Our target is a glutathione S-transferase family protein from Gammaproteobacteria, and the stretch we work with may be a single domain of it. Enzymes of this family are best known for attaching glutathione to other molecules. Here is the chain.

Target sequence: MSPLKIFGMSKSRTFRVLWMVEELGIEYEHIPVEIGDQGTGSAEFLSINPNGRIPAIQDGELTLFESMAINLYLARKYPGRMMPDNLEDEARVVQWSFCVVNELEPGLLTLLRHRATYPEDQRDPQLADTTERELARPLAVLDQALTGKSYLVGEHFSAADLNVASVMAWAKASKVDFRAFPHVAAWMEQCLGRPASRAARR

The binder is a nanobody, a single antibody domain that reads its target mostly through three loops, CDR1, CDR2 and CDR3. Residues are numbered straight along each chain as shown, not by an antibody scheme.

Starting binder: EVQLVESGGGLVQPGGSLRLSCAASDYSLSGAPVGWYRQAPGKGREFVAAINAKDQTDYADSVKGRFTISRDNSKNTVYLQMNSLRAEDTAVYYCAAFLRTEKPRTYWGQGTQVTVSS

Predicted complex (target, then binder):
Amino acid sequence: MSPLKIFGMSKSRTFRVLWMVEELGIEYEHIPVEIGDQGTGSAEFLSINPNGRIPAIQDGELTLFESMAINLYLARKYPGRMMPDNLEDEARVVQWSFCVVNELEPGLLTLLRHRATYPEDQRDPQLADTTERELARPLAVLDQALTGKSYLVGEHFSAADLNVASVMAWAKASKVDFRAFPHVAAWMEQCLGRPASRAARR
Amino acid sequence: EVQLVESGGGLVQPGGSLRLSCAASDYSLSGAPVGWYRQAPGKGREFVAAINAKDQTDYADSVKGRFTISRDNSKNTVYLQMNSLRAEDTAVYYCAAFLRTEKPRTYWGQGTQVTVSS
């Protein structure tokens, strides 16, 4: 029947889901939806995600939103190793997916806005600098978790790495100083440099 | 109901080769994401190899360079060619495939025993 439908735009949280489907190598249809009244605010899109946010997916009769939930669903749906096949490692994948959106994403969005996406006359450099300092604790937690490891969970790239690195892409765009977090810096370059990550940005 | 069937297991000496086959009853594997997993006695199931809908392949580090996953659509079959077999490859091997039935999901076979012993 119809392939998986992904609603959103690549320069948004939709990148996280586009990257996952590229890693999985599955067929999908990307349906562009812009942020605003004619896109995410339209009655058509609100029938898919009543929160009016991207990404969302339609997979047969299933509609699903929340980028982390979508990626965990996709990682489990298909054969492969994006989702570990043991309970403890699976729990760690879920743990990192919640951790990144709760502890890192809000500050990273503030940095992205005030260093890159807002018009220059609407940026607040003091707020950005304060926000970067407040991110030091969760970045140190991530850096320690990556010490002596190539991946967050197990011995190979998984949904944990994808979900965290896809959010951390905003840190690169926001010119976050990683000198105190060398393991994060190296890991992030490895993850975002993957062919599927590059394909998802097209 | 759709069932996956593995075949080609058996007893082989170290350094030998086996080819495992995975076929689906009354359903096409063409374009289906397929994975091979294995479970040794007293251990958890572990990933071995996968082939996705775009025929891109992935392998566990322990089998990379020795095992090859492939697809033959004309025979509706996915293969696992296992070369240079070692004692630690002894396990039950399972095929898993995502199939677009009326309820799309990943289906699992019953497994085939591979024993590597001198």

Now the site. The binder sits over a loop running through the target's Tyr78, Pro79, Gly80 and Arg81, with the helix residue Lys77 just before it and Asp85 just after. Beside this lies a second patch, around Glu22 and Gly25. So the surface mixes greasy spots, exposed backbone and charges of both signs.

In the starting design, the binder's Lys54 forms a salt bridge with target Glu22, Asp58 forms one with Arg81, and framework Arg45 forms one with Asp85. Binder Pro33 lies against Pro79, Phe98 covers Lys77 and Tyr78, and Asn52 rests on Gly25. The backbone of Ala53 hydrogen-bonds with the backbone of Gly25.

Everything we discuss is computed: the structures are models, the verdicts come from how a model rates each interface, and nothing has been measured. Each variant is judged against the best design so far, which I call the reference.

## Pro104Ser

We begin in CDR3. The edit is Pro104Ser, and in the reference this proline makes no lasting contact with the target.

Introduced into this binder, Pro104Ser is a predicted improvement for binding. It becomes the new reference.

The new serine only grazes target Met1 and Lys77. Contacts that slight don't really explain the gain, so we note the result and leave the cause open.

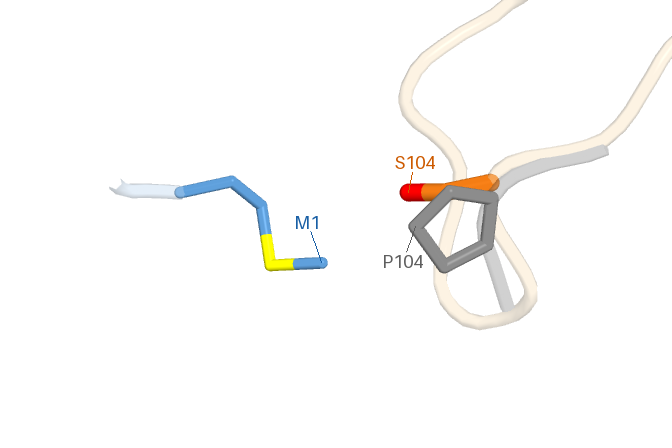
Pro104Ser, with the old side chain in gray, the new one in orange and the target's Met1 in blue. In every panel, a dashed line is a polar contact in that particular model; the text follows the consensus of the predictions, so the two can differ.

## Pro33Leu/Asp58Ser

Two edits come together here. Pro33Leu replaces a CDR1 proline that lies against target Pro79. Asp58Ser replaces a CDR2 aspartate that holds a salt bridge with target Arg81.

The verdict on this variant is strongly destabilizing for predicted binding. The reference stays as it was.

The model doesn't settle on a placement it trusts, so there are no new contacts to read. Serine carries no charge to pair with Arg81, which may be part of the problem, but the two edits can't be separated.

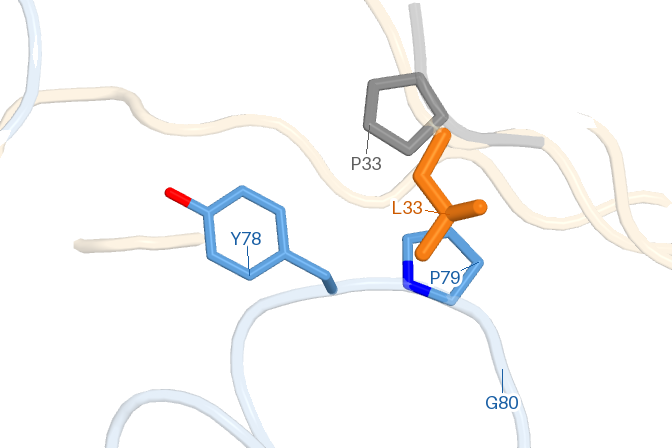
Pro33Leu laid onto the reference's pose, near target Tyr78, Pro79 and Gly80.

## Pro33Phe/Asn52Trp

We return to position 33, now with a partner in CDR2. Pro33Phe again replaces the proline that meets target Pro79, and Asn52Trp replaces the asparagine that rests on target Gly25.

With Pro33Phe/Asn52Trp on the binder, predicted binding is far down versus the reference, which is kept.

Once more there is no reliable pose. Both edits bring in large aromatic rings, and a plausible reading is that the interface lacks room for that bulk. Which ring matters more, we can't tell.

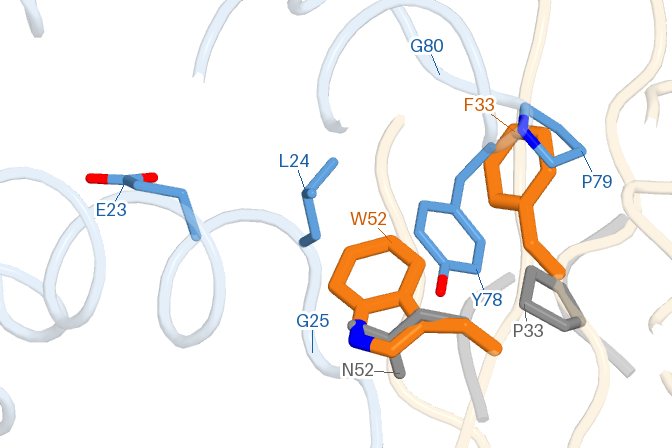
Pro33Phe/Asn52Trp laid onto the reference's pose, near target Leu24, Gly25, Pro79 and neighbouring residues.

## Ala50Val/Phe98Pro

The next pair joins CDR2 and CDR3. Ala50 only brushes target Gly80, and the edit there is Ala50Val. Phe98 covers target Lys77 and Tyr78, and the edit there is Phe98Pro.

Ala50Val/Phe98Pro: predicted binding improves over the reference. Both edits are carried forward.

Val50 now lies against Pro79 and Gly80, while Pro98 keeps Lys77 and Tyr78 and adds Pro79. Two unedited binder residues also gain contacts, Pro33 with Tyr78 and Tyr37 with Pro79. More nonpolar surface against this loop would fit the gain, though the credit belongs to the pair.

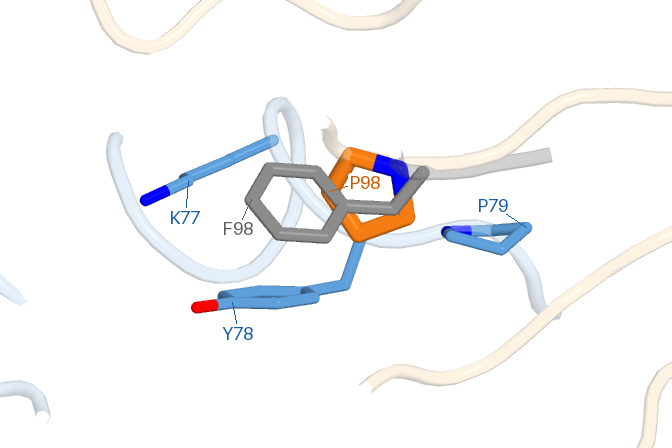
Phe98Pro, facing target Lys77, Tyr78 and Pro79.

## Arg100Lys

Here is a conservative edit in CDR3, Arg100Lys. The arginine lies against target Met1.

Effect on predicted affinity, Arg100Lys: essentially none expected. The reference keeps its arginine.

Lys100 still covers Met1, and its side chain adds a hydrogen bond to the backbone of Ser2. That extra bond brings no visible benefit. The positive charge is unchanged, which may be why the two residues come out alike.

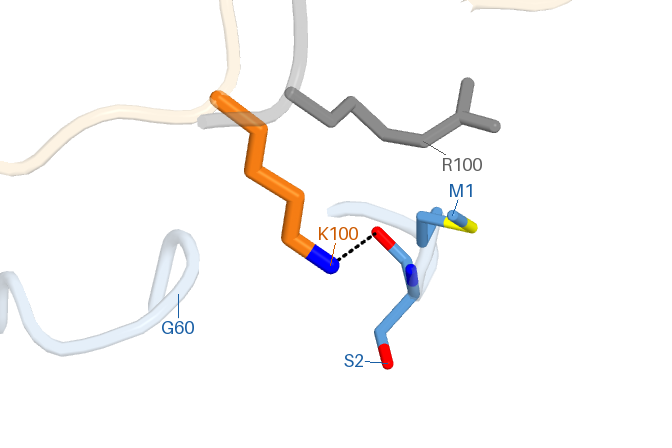
Arg100Lys, beside target Met1, Ser2 and Gly60.

## Pro33Asn

Position 33 comes up again, this time alone. In the current reference, Pro33 touches target Ile26, Tyr78 and Pro79, all of them nonpolar or aromatic. The edit is Pro33Asn, which puts a polar side chain there.

The variant with Pro33Asn points to a gain in predicted affinity, and it becomes the reference.

Asn33 gives up its contacts with Ile26 and Pro79 but stays against Tyr78. Its side chain also hydrogen-bonds to the backbone of target Leu24. That new polar contact is the likely source of the gain, since proline's side chain can't form one.

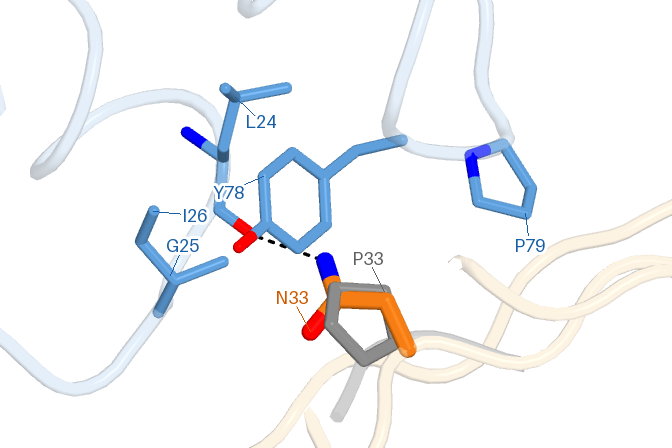
Pro33Asn, among target Leu24, Gly25, Ile26, Tyr78 and Pro79.

## Asn52His/Ala97Phe

This variant pairs Asn52His, at the CDR2 residue resting on target Gly25, with Ala97Phe, at a CDR3 residue that has no steady contact with the target.

Introduced into this binder, Asn52His/Ala97Phe is a severe predicted setback for binding. The reference is unchanged.

No trustworthy pose comes back. Phenylalanine is far larger than alanine, and histidine is somewhat larger than asparagine, so crowding is a fair guess. The two edits can't be told apart.

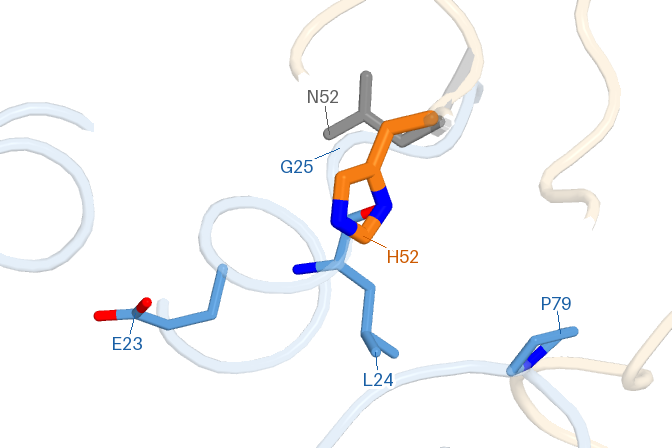
Asn52His laid onto the reference's pose, near target Glu23, Leu24, Gly25 and Pro79.

## Gly35Phe

Now a single edit in CDR1, Gly35Phe. Glycine has no side chain beyond a hydrogen, and here it just touches target Pro79.

The verdict on Gly35Phe is strongly destabilizing for predicted binding, so the glycine stays.

The model finds no placement it can stand behind. An aromatic ring might look like a good match for a proline, but this spot seems too tight for it. Size is the simplest inference.

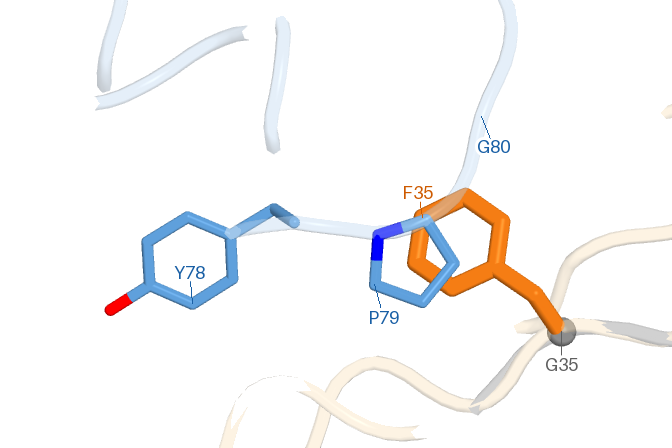
Gly35Phe laid onto the reference's pose, against target Tyr78, Pro79 and Gly80.

## Val50Ala/Arg105Gln

Val50Ala takes position 50 back to the residue it started with. In the reference, Val50 lies against target Pro79 and Gly80. Its partner is Arg105Gln in CDR3, where the arginine only grazes target Lys77.

With Val50Ala/Arg105Gln on the binder, predicted binding is up versus the reference. Both edits are carried forward.

Ala50 keeps Pro79 but loses Gly80, and Gln105 still only grazes Lys77. Elsewhere, binder Ser104 now rests on target Leu62, while Tyr37 loses its side-chain hydrogen bond to the backbone of Gly80. Removing a positive charge close to Lys77 may help, but this variant doesn't isolate that effect.

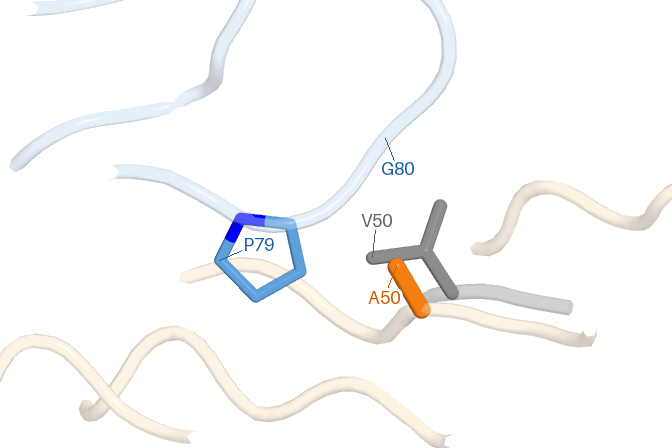
Val50Ala, facing target Pro79 and Gly80.

## Gly35Arg/Tyr59Phe

Gly35Arg revisits the small CDR1 position beside target Pro79. Tyr59Phe changes a CDR2 residue whose backbone hydrogen-bonds to target Arg81.

Gly35Arg/Tyr59Phe: predicted binding deteriorates sharply versus the reference, which is retained.

No dependable pose emerges. Tyr59 makes its hydrogen bond through its backbone, so losing the side chain's hydroxyl wouldn't by itself remove that bond. The bulk and charge of Arg35 are a likelier cause, though still an inference.

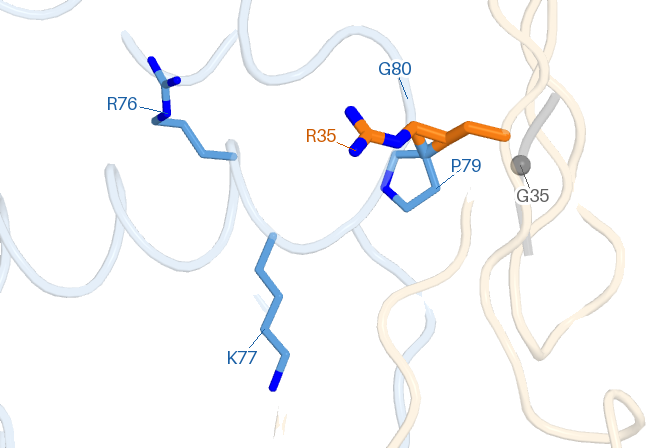
Gly35Arg, near target Arg76, Lys77, Pro79 and Gly80.

## Lys54Glu

Next is a charge reversal, on its own. CDR2 residue Lys54 forms a salt bridge with target Glu22, and the edit is Lys54Glu.

Effect on predicted affinity, Lys54Glu: strongly detrimental. The lysine stays.

The pose is no longer reliable. The likely reason is simple electrostatics: an attractive pair becomes two negative charges facing each other.

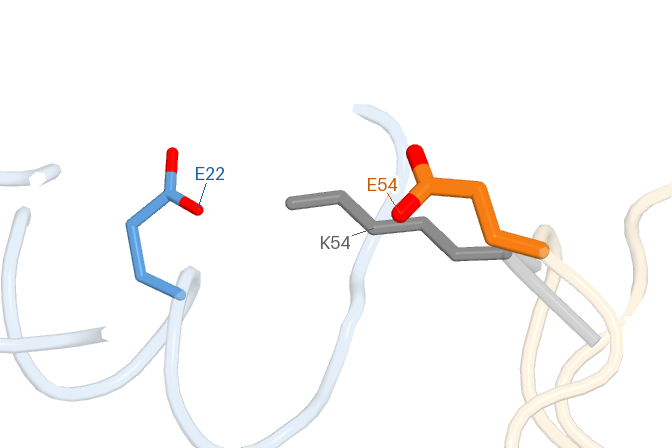
Lys54Glu laid onto the reference's pose, opposite target Glu22.

## Val34Phe/Asp58Glu

Val34Phe enlarges a CDR1 residue that barely reaches target Pro79. Asp58Glu lengthens the CDR2 side chain that forms a salt bridge with target Arg81, and keeps its negative charge.

The variant Val34Phe/Asp58Glu points to a large loss in predicted affinity. The reference stands.

Again, the model offers no confident arrangement. Keeping the charge at position 58 isn't enough to save this variant. The added size at either position could be to blame.

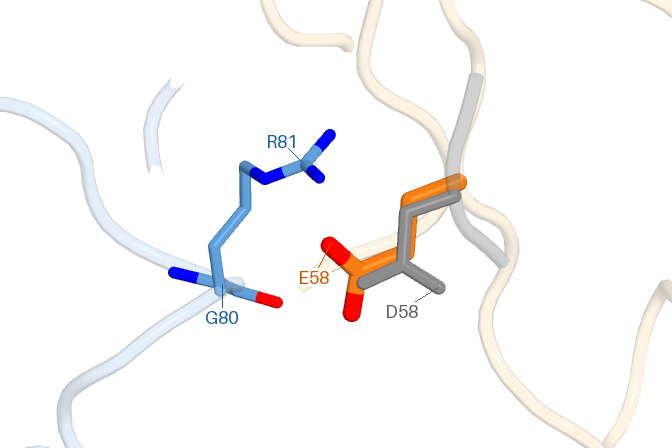
Asp58Glu, near target Gly80 and Arg81.

## Gly35Asn/Ser104Gln

Position 35 returns with a mid-sized polar residue, Gly35Asn, replacing the glycine that just touches target Pro79. Alongside it comes Ser104Gln, at the CDR3 serine resting on target Leu62.

Introduced into this binder, Gly35Asn/Ser104Gln is a severe predicted setback for binding, and neither edit is kept.

There is no usable pose to examine. Both new side chains are larger than the ones they replace, so lack of space is again a reasonable inference, with the blame shared.

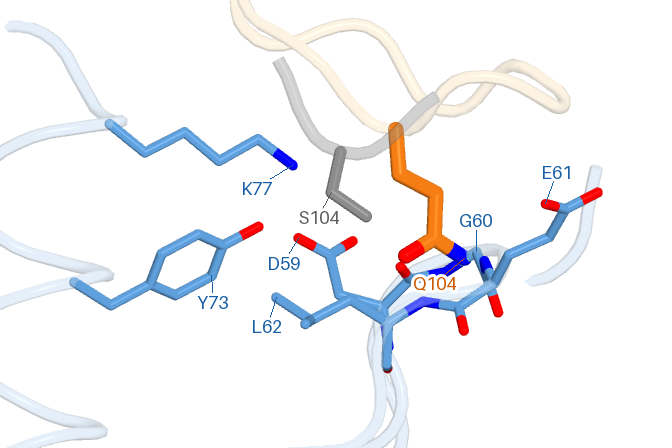
Ser104Gln laid onto the reference's pose, among target Leu62, Tyr73, Lys77 and nearby residues.

## Tyr59Trp/Arg100Asn

Tyr59Trp alters the CDR2 residue whose backbone hydrogen-bonds to target Arg81. Arg100Asn alters the CDR3 arginine, which in the current reference lies against target Pro3 and forms a salt bridge with Glu27.

The verdict on Tyr59Trp/Arg100Asn is destabilizing for predicted binding, plainly though not drastically. The reference stays.

This time we can see the contacts. Trp59 only grazes Arg81, and Asn100 moves to Ser2. Binder Phe47 gains contact with Pro79, and the Asn52 side chain gains a hydrogen bond to the backbone of Leu24. Those gains don't make up the difference, and the lost charge pairing with Glu27 is one likely cost.

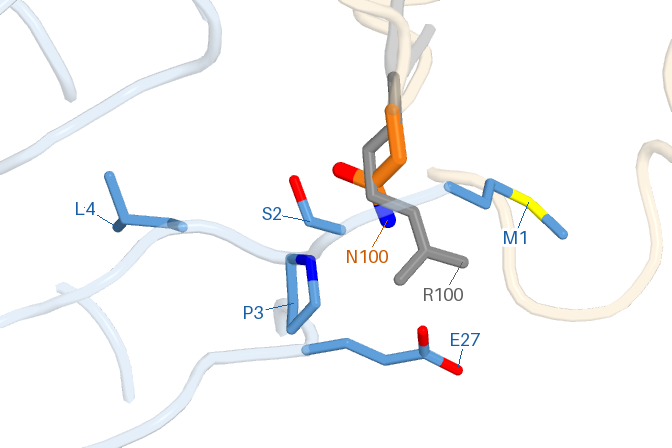
Arg100Asn, near target Met1, Ser2, Pro3, Leu4 and Glu27.

## Pro98Glu

Here we have a single edit in CDR3. Pro98 lies against target Lys77, Tyr78 and Pro79, and Pro98Glu puts a negative charge in its place.

With Pro98Glu on the binder, predicted binding is far down versus the reference. The proline is kept.

No reliable pose is returned. On charge alone, glutamate near Lys77 could look attractive. The likelier story is that a charged side chain is a poor substitute for nonpolar contact with Tyr78 and Pro79.

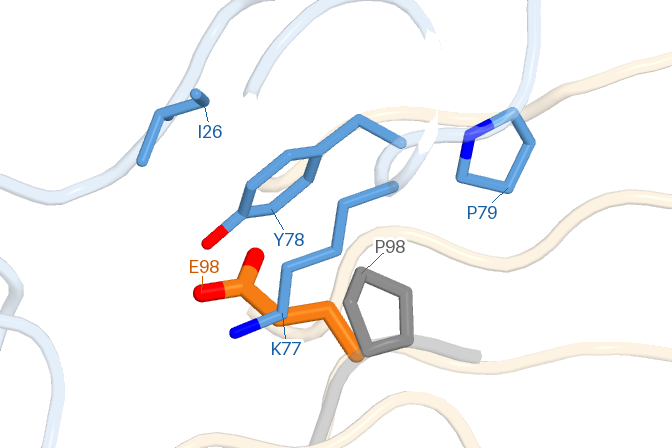
Pro98Glu laid onto the reference's pose, near target Ile26, Lys77, Tyr78 and Pro79.

## Thr106Ile

At the far end of CDR3, the Thr106 side chain hydrogen-bonds to the backbone of target Lys77. The edit is Thr106Ile.

Thr106Ile: predicted binding holds about steady versus the reference, which keeps its threonine.

Isoleucine can't make that hydrogen bond, but it does lie against Lys77. The nonpolar contact may roughly offset the lost polar one.

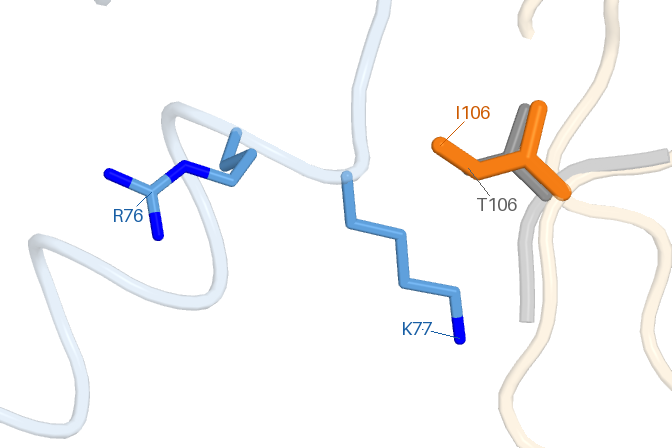
Thr106Ile, beside target Arg76 and Lys77.

## Asn52Ile/Glu102Met

Asn52Ile changes the CDR2 residue on target Gly25. Glu102Met changes a CDR3 residue that touches target Met1 and Glu61. The backbone of Glu102 hydrogen-bonds with the backbone of Glu61, even though the two negative side chains sit close together.

Effect on predicted affinity, Asn52Ile/Glu102Met: strongly detrimental. The reference is unchanged.

The pose can't be trusted. Relieving the like charges beside Glu61 might have been expected to help, but no benefit shows in this pair. Isoleucine also lacks asparagine's polar group, and we can't say which edit does the harm.

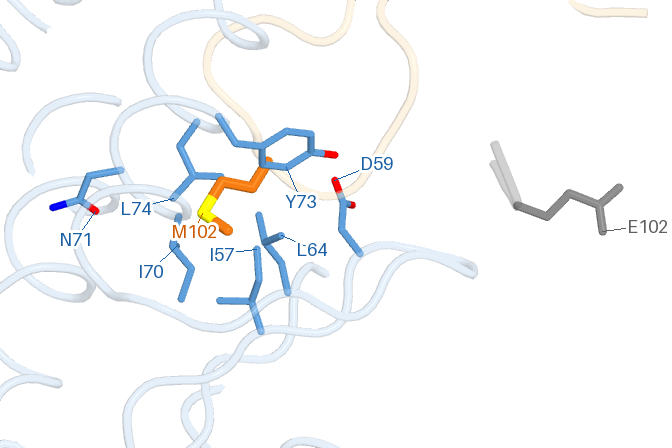
Glu102Met laid onto the reference's pose, near target Asp59, Tyr73, Leu74 and surrounding residues.

## The design we end with

The overall best is the reference set by Val50Ala/Arg105Gln. Compared with the start, it carries Pro33Asn, Phe98Pro, Pro104Ser and Arg105Gln, with alanine back at position 50. Its predicted binding is far better than the starting design's, and the model is confident in its interface.

Final binder: EVQLVESGGGLVQPGGSLRLSCAASDYSLSGANVGWYRQAPGKGREFVAAINAKDQTDYADSVKGRFTISRDNSKNTVYLQMNSLRAEDTAVYYCAAPLRTEKSQTYWGQGTQVTVSS

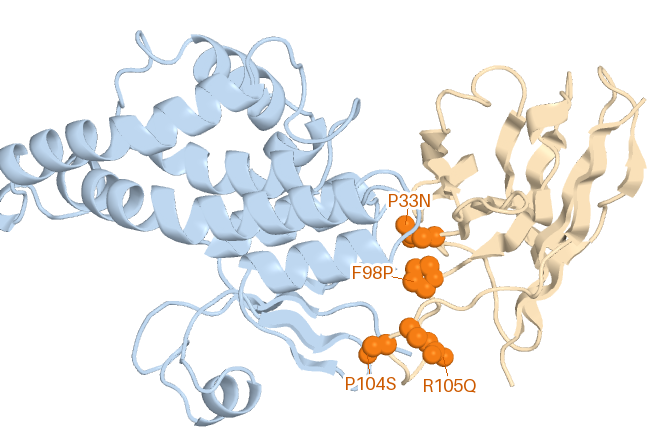
The whole final complex, with the target in pale blue, the binder in pale orange and the side chains that differ from the start as orange spheres.

## What this target wants from a binder

These lessons are what the predictions favor, and no more than that.

Start with charge. Position 54 calls for a positive side chain opposite target Glu22, and reversing it alone is heavily penalized. Position 58 seems to want aspartate opposite Arg81, since serine and glutamate both fail, though each has a partner edit. At position 100, arginine and lysine do equally well near the target's first residues, while asparagine appears only in a weaker pair.

Next, the loop at Tyr78 and Pro79. Position 98 favors a compact nonpolar residue, and proline serves well where glutamate fails. Position 33 favors asparagine, which reaches the Leu24 backbone while staying on Tyr78. Leucine and phenylalanine fail there, but only in company and in an earlier reference.

Then, space. Keep glycine at position 35: phenylalanine fails alone, and arginine and asparagine fail in pairs. Keep asparagine at position 52 by Gly25, with the caution that tryptophan, histidine and isoleucine were all tried alongside other edits. Position 50 accepts alanine or valine. At position 104, serine is favored over proline, and the larger glutamine is doubtful.

Position 106 is forgiving, taking either threonine or isoleucine against Lys77. The separate effects of positions 59, 102 and 105 remain open.

In short, the predictions favor matching the charges at Glu22 and Arg81, covering Tyr78 and Pro79 with compact side chains, and reaching for exposed backbone near Leu24. They advise against bulk at position 35 and against a negative charge at positions 54 or 98.